# Substitutions at the interface of a minibinder for mannose-6-phosphate isomerase

A protein surface made largely of loops presents a mixed chemical problem. Its nonpolar side chains favor burial, while its charges and exposed backbone groups need polar partners to replace the water that a binder displaces. The site considered here, on bacterial mannose-6-phosphate isomerase, had all of these features, and the starting design was a helical minibinder of 81 residues.

Target sequence: MTPIDLAAKLSQFDATWTPHVVADLNGQQVKLAKLEGAFVWHDHADEDELFWVVSGRLRIEFRDAPDAVLGPGQIVVVPRGVEHRPVAEPTAEVVLFEPATTKHTGDVDSERTVRDLPRL

Starting binder sequence: DRVEAQIRELLDDIRSEDNEGMIYQQMKVAFEAFERARGDKRHHRRHKEVLLELLAVARERAKSPAAKELAERAYEAVAAQ

In silico complex, binder last:
């Protein structure tokens, strides 16, 4: 087993809002992303999502709860069905952890029209 | 309705978005909202119409061949429903 150096992986791409898969485990994916500015309001009906800040500052807005403000080394899990809006202030490098979608393999709906994430 | 409003807001955002990653994410969020509301027969036609407009705009604004192909494939899949 070879250790994954997150800083080294992050140095391999510059694109923001473009998650890259760095590991698979137990049907879930560990992803790295560079975030800049505000995302859109959204939720995930079928999966919880972990945000883990490696560097920078991430604020996650919620409709009916206080903002979650994360610095390096902090995580938050956004439960399925909870509408949220990630806002990098001004940037953040994050680990995302969530299920690999099974819709790519057995379901003909929306996931079949979306490209698989890049891998590092 | 709320789903139509969400997709329309994303459509407006895409019209001025220059970040390819964000355009991709905006299409994904819109498509997921559409799919979640598939059982709402009362509003399905309107959801489909606004999503098709979003995907057409995203195709036109995307610069990479991969992003254009994604928008086109998604458009065809939605139009067939």
């Amino acid at each position: 087993m070879t250790p994954i150096d997150l800083a080294a992986k992050l140095s391999q791409f510059d694109a923001t809002w473009t998650p890259h898969v760095v590991a698979d485990l137990n049907g879930q994916q560990v992803k790295l992303a560079k975030l800049e500015g505000a995302f859109v309001w959204h939720d995930h009906a079928d999966e919880d999502e972990l945000f883990w800040v490696v560097s920078g500052r991430l604020r996650i807005e919620f409709r009916d709860a206080p903002d979650a403000v994360l610095g390096p080394g902090q995580i938050v899990v956004v439960p399925r069905g909870v509408e949220h809006r990630p806002v990098a202030e001004p940037t953040a490098e994050v680990v995302l952890f969530e299920p690999a979608t099974t819709k790519h393999t057995g379901d003909v709906d929306s996931e079949r029209t979306v490209r698989d994430l890049p891998r590092l | 309705d709320r789903v139509e409003a969400q997709i329309r807001e994303l459509l407006d955002d895409i019209r001025s978005e220059d970040n390819e990653g964000m355009i991709y994410q905006q299409m994904k969020v819109a498509f997921e909202a559409f799919e979640r509301a598939r059982g709402d027969k009362r509003h399905h036609r309107r959801h489909k119409e606004v999503l098709l407009e979003l995907l057409a705009v995203a195709r036109e604004r995307a610069k990479s061949p991969a992003a254009k192909e994604l928008a086109e494939r998604a458009y065809e899949a939605v139009a067939a429903q």

All structures were computed, and every change in binding reflects how a structure prediction rated the interface, with nothing measured. Each mutant was made from the best design so far, called the incumbent, and compared with it. Residues belong to the binder unless identified as the target's.

## Phe31Tyr

Replacing Phe31 in helix 2 with tyrosine left computed binding about the same. The phenylalanine had grazed target Asp109, whereas the tyrosine lay against target Thr105. The binder also shifted, bringing Glu35 near target Asp107, and repulsion between these acids may have offset any benefit from the new packing. The starting design remained the incumbent.

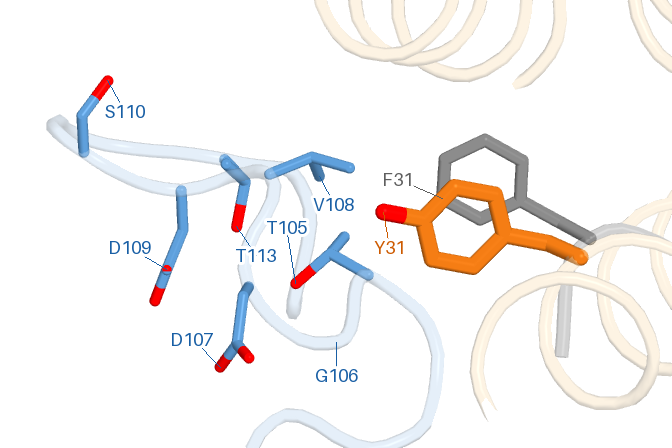
Phe31Tyr, with the old side chain in gray, the new one in orange, and target residues including Thr105, Asp107 and Asp109 in blue. These views use one predicted model apiece and draw its polar contacts as dashes; a bond that most other predictions lack is treated as absent in the text.

## Phe31Asn

Phe31Asn made no appreciable difference to the prediction and was not kept. The small amide exchanged a marginal contact with target Asp109 for equally marginal ones with target Asp107 and Ser110, and Glu35 again approached target Asp107. The aromatic ring apparently contributed little at this stage.

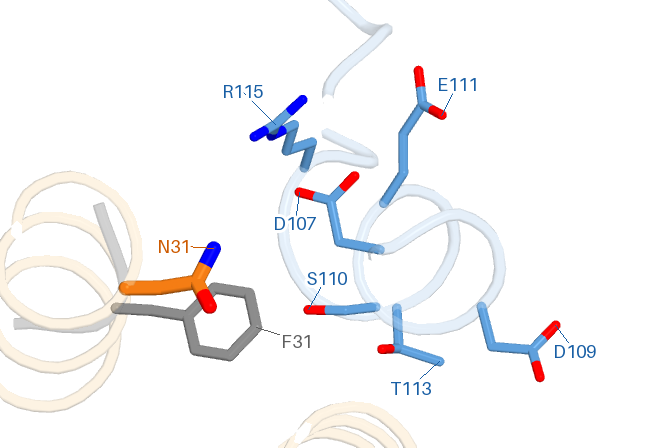
Phe31Asn beside target Asp107, Asp109 and Ser110.

## Ala66Tyr

With Ala66Tyr in helix 4, computed binding went down, so the alanine stayed. It had made no consistent contact with the target, while the tyrosine reached target Asp116. An added contact is not necessarily favorable: the ring may have screened the carboxylate from water without supplying a compensating hydrogen bond.

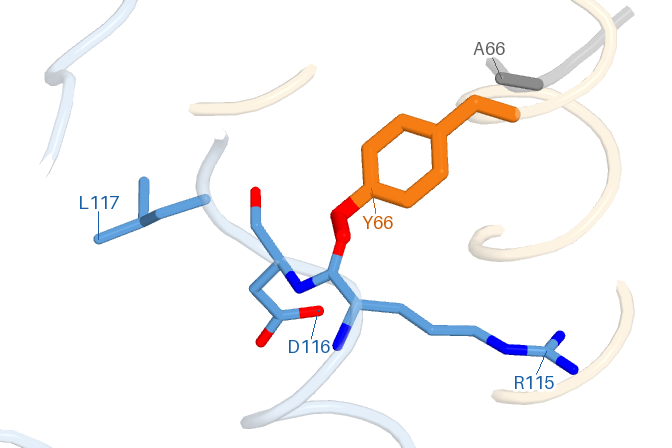
Ala66Tyr beside target Arg115, Asp116 and Leu117.

## Lys28Leu

The Lys28Leu mutant came out ahead in the prediction and became the incumbent. The lysine, in helix 2, had no settled partner on the target, whereas the leucine lightly touched target Val114 and Arg115. Such slight contact hardly explains the gain by itself. Plausibly it also helped to remove a positive charge near the target arginine and to install a nonpolar residue that favors a helix.

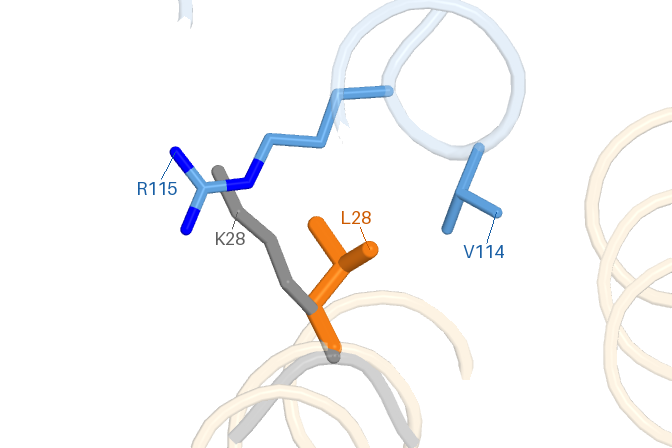
Lys28Leu with target Val114 and Arg115.

## Gly21Asn, Met22Tyr and Arg38Tyr

Combining Gly21Asn, Met22Tyr and Arg38Tyr produced a large predicted loss, and none was retained. In helix 2, Gly21 had skimmed target Thr16, Trp17 and Thr18; the asparagine pressed against that tryptophan and hydrogen-bonded to target Thr18. Tyr22 preserved the methionine's packing against target Trp17 and Phe39 and added a hydrogen bond to the backbone of target Ala38. Loop position 38 engaged the target with neither side chain.

The binder shifted, however. Gln26 gained contact with target Val40 and Glu32 bonded to target His44, but Asn19 lost its hydrogen bond to target Glu36. The larger residues at 21 and 22 may have pushed the helix out of a better fit, although their effects could not be separated.

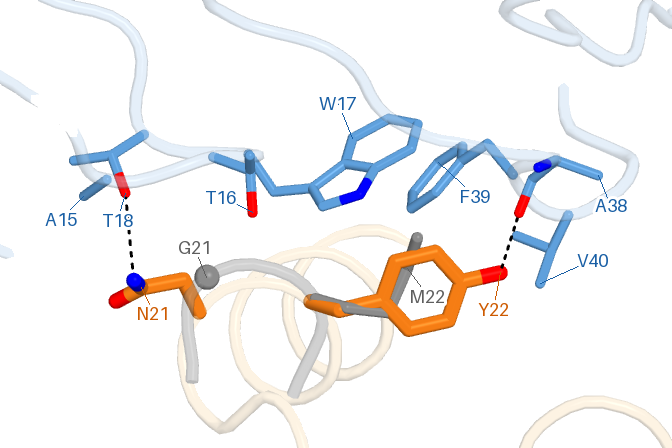
Met22Tyr and Gly21Asn near target Trp17, Thr18, Ala38 and Phe39.

## Gln6Arg

Gln6Arg, in helix 1, came out behind in the prediction and was dropped. The glutamine had only brushed target Trp41, and the longer arginine formed a hydrogen bond to that residue's backbone. Meanwhile, Val29 lost its packing against target Val40. The result suggests that the new polar bond was worth less than the nonpolar contact that disappeared.

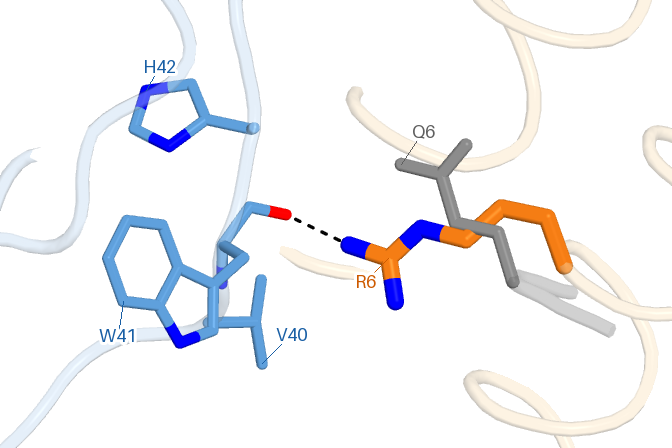
Gln6Arg beside target Val40, Trp41 and His42.

## Glu32Asp

Computed binding held roughly steady with Glu32Asp, and the incumbent stood. The glutamate in helix 2 had formed a salt bridge with target Arg115. Aspartate, shorter by a methylene group, made only glancing contacts with target Asp43, Lys103 and Arg115. The bridge therefore seemed dispensable, as can happen when the attraction between charges barely repays their loss of water.

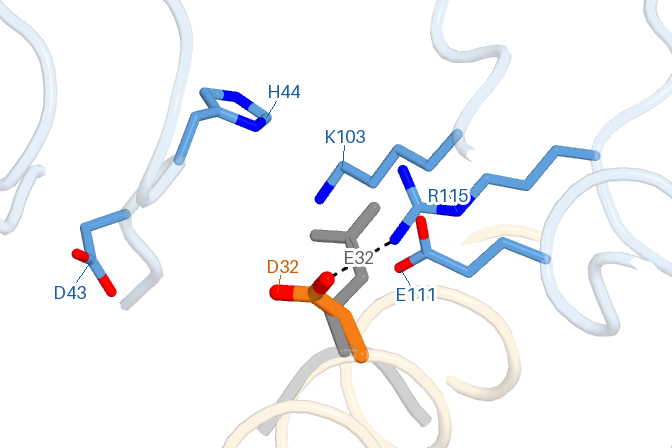
Glu32Asp among target Asp43, Lys103 and Arg115.

## Gln25Leu, Phe31Trp and Arg36Tyr

The helix 2 substitutions Gln25Leu, Phe31Trp and Arg36Tyr sent computed binding sharply down and were discarded. Leu25 still lay against target Trp17 and Phe39, and also reached target Pro19, but it could not reproduce the glutamine's hydrogen bond to the backbone of target Trp17. Tyr36 likewise kept contact with target Ala45 while losing the arginine's salt bridge to target Asp43. Trp31 gave up the phenylalanine's faint contact with target Val114.

The binder adopted a different placement. Polar pairings demand particular partners and distances, so those lost here may have helped hold the helix in register.

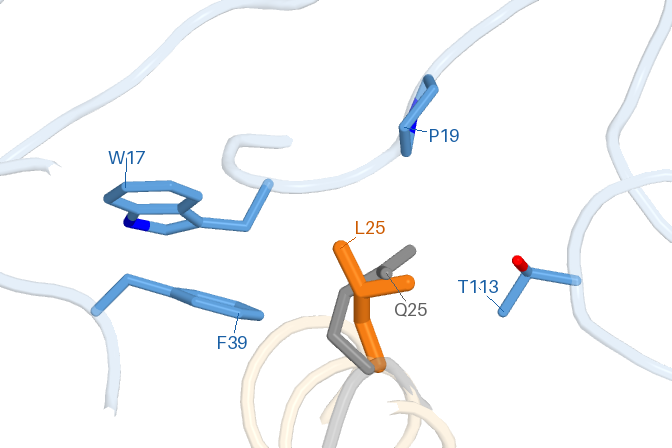
Gln25Leu with target Trp17, Pro19 and Phe39.

## Gln26Ile

The Gln26Ile mutant finished about level with the incumbent in the prediction and did not replace it. Isoleucine turned a tenuous contact between this helix 2 position and target Val40 into closer packing. The two aliphatic side chains were chemically well matched, but Leu10 and Val29 already contacted that valine, perhaps leaving little to gain.

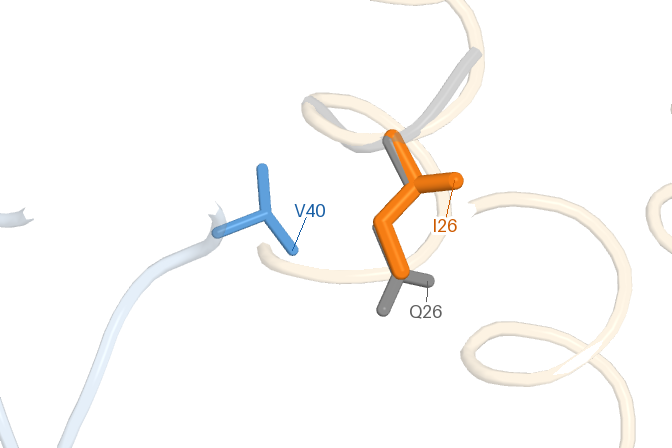
Gln26Ile next to target Val40.

## Tyr24Gln, Leu28Val and Glu32Trp

Together, Tyr24Gln, Leu28Val and Glu32Trp in helix 2 came out far behind in the prediction and were set aside. Tyr24 had hydrogen-bonded to the backbone of target Asp116, whereas the glutamine merely grazed target Val114. Val28 packed against that same valine. Trp32 replaced the salt bridge to target Arg115 with packing against target Thr102 and Arg115, and Gln25 gained contact with target Pro19.

Since Glu32Asp had surrendered the bridge without penalty, the lost backbone bond and the bulk of tryptophan were likelier causes. Valine's weaker preference for helices could also have contributed.

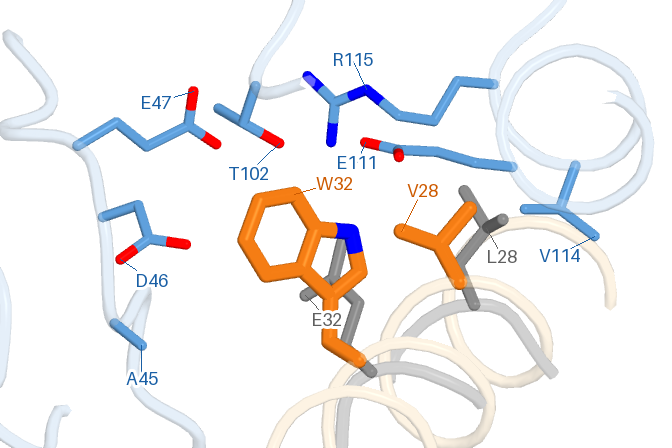
Glu32Trp and Leu28Val near target Thr102, Val114 and Arg115.

## Gln25Ser, Val29Ala and Ala74Val

Gln25Ser, Val29Ala and Ala74Val brought a steep predicted loss, leaving the incumbent in place. The mutant could not be positioned reliably on the target, so only the former contacts offered clues. Gln25 had bonded to the backbone of target Trp17 and rested against target Trp17 and Phe39, while Val29 had nestled against target Phe39, Val40 and His42. Shortening both probably hollowed out the middle of the interface. Ala74 had no regular target contact, although valine there might have disturbed helix 4.

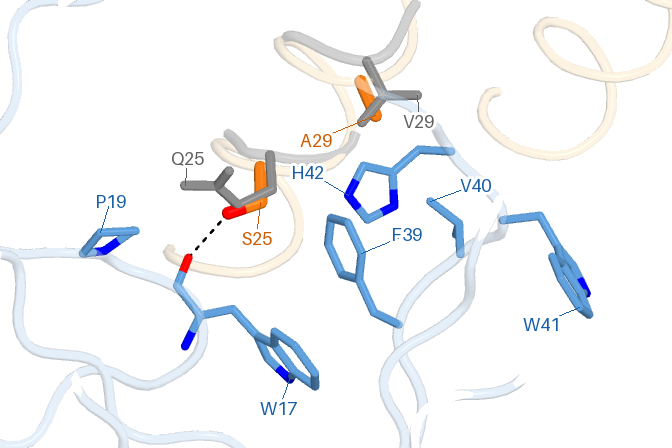
Gln25Ser and Val29Ala with target Trp17, Phe39, Val40 and His42.

## Gln25Ile, Glu32His and Leu70Met

With Gln25Ile, Glu32His and Leu70Met, computed binding went far down, and the set was rejected. Ile25 retained packing against target Trp17 and Phe39 but lacked an amide for the backbone hydrogen bond. His32 lost the salt bridge to target Arg115 and only brushed target Asp43 and Ala45. In helix 4, Met70 failed to maintain the leucine's contact with target Val114. The binder shifted, and Val29 came away from target Phe39.

Replacement of Gln25 had again accompanied a large loss, which implicated that residue without isolating its effect.

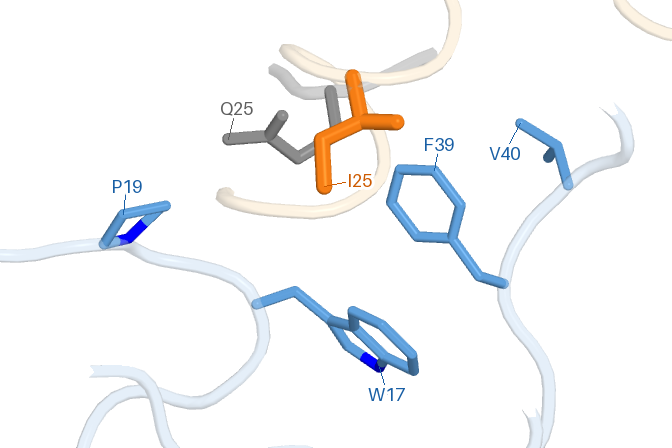
Gln25Ile beside target Trp17, Pro19, Phe39 and Val40.

## Glu32Asp, Leu51Ala and Ala77Ile

Combining Glu32Asp, Leu51Ala and Ala77Ile gave a predicted gain, and all three passed into the new incumbent. Asp32 traded the salt bridge with target Arg115 for light contacts with target Asp43 and His104. Position 51, in helix 3, had no lasting target contact before or after. In helix 4, Ile77 just reached target Ser110, Thr113 and Val114, which the alanine had not engaged.

Glu32Asp alone had been neutral in the same background, so the gain presumably required at least one of its companions. Isoleucine may have extended the nonpolar surface facing target Val114, but altered packing within the binder was also possible.

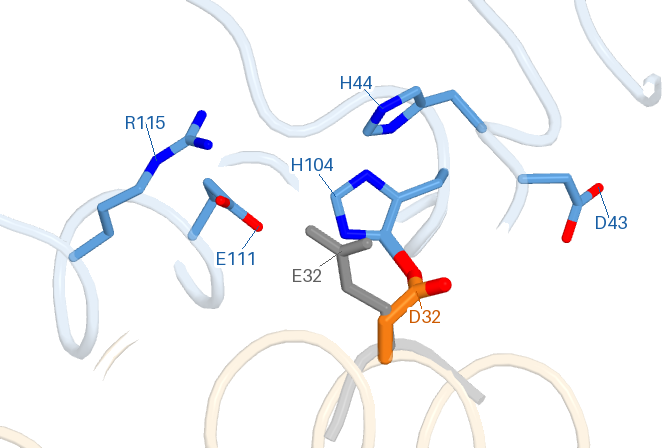
Glu32Asp among target Asp43, His104 and Arg115.

## Leu10Tyr, Arg42Glu and Arg73Lys

The mutant carrying Leu10Tyr, Arg42Glu and Arg73Lys came out behind in the prediction and was not adopted. In helix 1, Tyr10 kept the contact with target Val40 and added a hydrogen bond to the backbone of target Trp41. Position 42 in helix 3 remained without a target partner. Arg73 in helix 4 had bonded to the backbone of target Thr113 and lain against target Val114, but the shorter lysine scarcely reached either.

Elsewhere, Gln26 gained packing against target Val40, while Gln25 lost its bond to the backbone of target Trp17. The lost backbone interactions may have outweighed the additions.

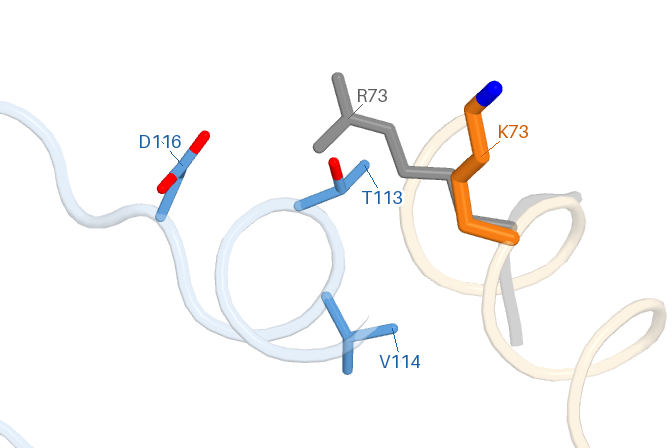
Arg73Lys with target Thr113, Val114 and Asp116.

## Gly21Trp

Gly21Trp caused a large predicted loss, and the incumbent kept its glycine. That residue had sat just within reach of target Thr16, Trp17 and Thr18; with tryptophan, no dependable arrangement of the complex emerged. Glycine has only a hydrogen for a side chain and permits close approach between backbones, so the indole probably could not fit between helix 2 and the target loop.

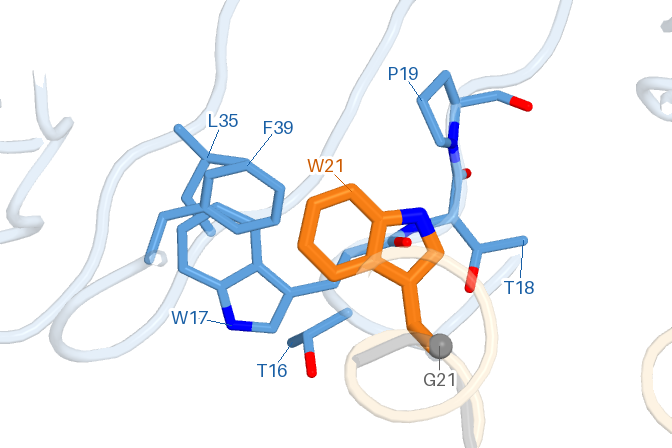
Gly21Trp, overlaid on the incumbent's bound position, beside target Thr16, Trp17 and Thr18.

## Leu10Gly, Val29Met and Arg38Tyr

After Leu10Gly, Val29Met and Arg38Tyr, computed binding went down substantially, and none was carried forward. Gly10 lost the leucine's packing against target Val40, and Tyr38 lost the arginine's slight contacts with target Thr105 and Asp107. Met29 still met target Phe39, Val40 and His42.

The binder shifted, bringing Tyr24 against target Leu117, Leu28 against target Val114, and Asp32 into a salt bridge with target Arg115, yet these additions did not compensate. Glycine may have left a cavity and loosened helix 1, or the longer methionine may have displaced helix 2.

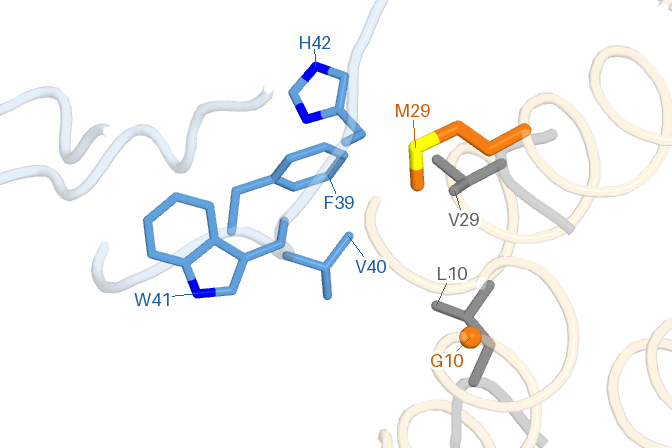
Val29Met and Leu10Gly near target Phe39, Val40 and His42.

## Asn19Ser, Asp32Asn and Arg36Leu

Asn19Ser, Asp32Asn and Arg36Leu put the mutant far behind in the prediction, so the incumbent was unchanged. Its placement was too uncertain to reveal new contacts. Previously, the loop residue Asn19 had hydrogen-bonded to target Thr16 and Glu36, and Arg36 had paired with target Asp43 while resting against target Ala45. Asp32 had only skimmed target Asp43 and His104. A reasonable inference is that weakening polar attachments at both ends of helix 2 left it poorly anchored.

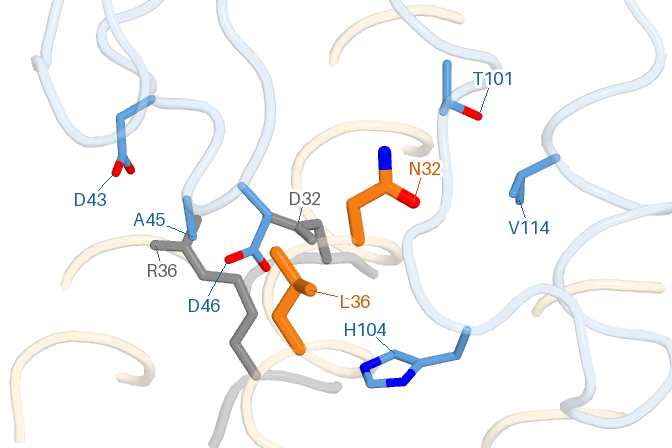
Arg36Leu and Asp32Asn with target Asp43, Ala45 and His104.

## Gly21Val

Gly21Val drove computed binding far down and was not kept. Where glycine had allowed a light touch against target Thr16, Trp17 and Thr18, valine yielded no trustworthy model of the complex. Valine is much smaller than tryptophan but branches close to the backbone. Both single mutants, along with the earlier combination containing Gly21Asn, were consistent with very little room at this position.

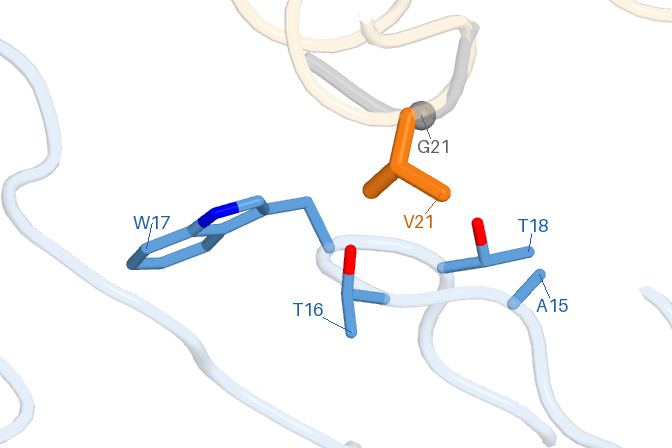
Gly21Val, overlaid on the incumbent's bound position, beside target Ala15, Thr16, Trp17 and Thr18.

## The final design and what the target favors

The best design overall carried Lys28Leu, Glu32Asp, Leu51Ala and Ala77Ile. It came out far ahead of the starting design in the prediction, with a confidently modelled interface.

Final binder sequence: DRVEAQIRELLDDIRSEDNEGMIYQQMLVAFDAFERARGDKRHHRRHKEVALELLAVARERAKSPAAKELAERAYEIVAAQ

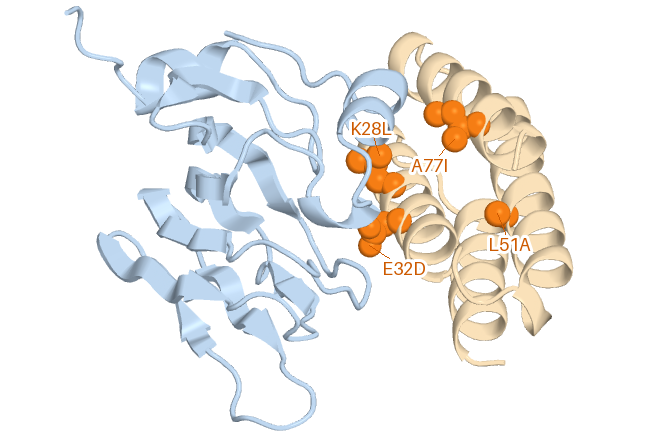
The final complex, with the target in pale blue, the binder in pale orange, and side chains that differ from the start as orange spheres.

The predictions favored a binder that covered two nonpolar regions. Met22, Gln25, Val29 and Leu10 spanned the patch formed by target Trp17, Phe39 and Val40. Phe31, Leu70 and Arg73 gathered around target Val114, with Leu28 against neighboring target Arg115. Both improvements placed an aliphatic side chain near this second region, although only Leu28 was tested alone and the contribution of Ile77 remained an inference.

Around this packing, the predictions favored retaining well-placed polar groups: the Asn19 amide for target Thr16 and Glu36, and the positive charges of Arg36 and the untested Arg2 for target Asp43 and Glu83. Gln25, Tyr24 and Arg73 supplied hydrogen bonds to the target backbone at Trp17, Asp116 and Thr113, respectively. Evidence for these polar roles came from contacts and combined substitutions, whereas single mutants directly supported glycine at position 21.

Positions 26, 31 and 32 tolerated the single substitutions tried. The changes to avoid, according to the predictions, were added bulk at 21, arginine at 6, tyrosine at 66, and combinations that trimmed the nonpolar contacts or removed the polar anchors. A new contact was seldom worth disturbing the fit that helix 2 already had.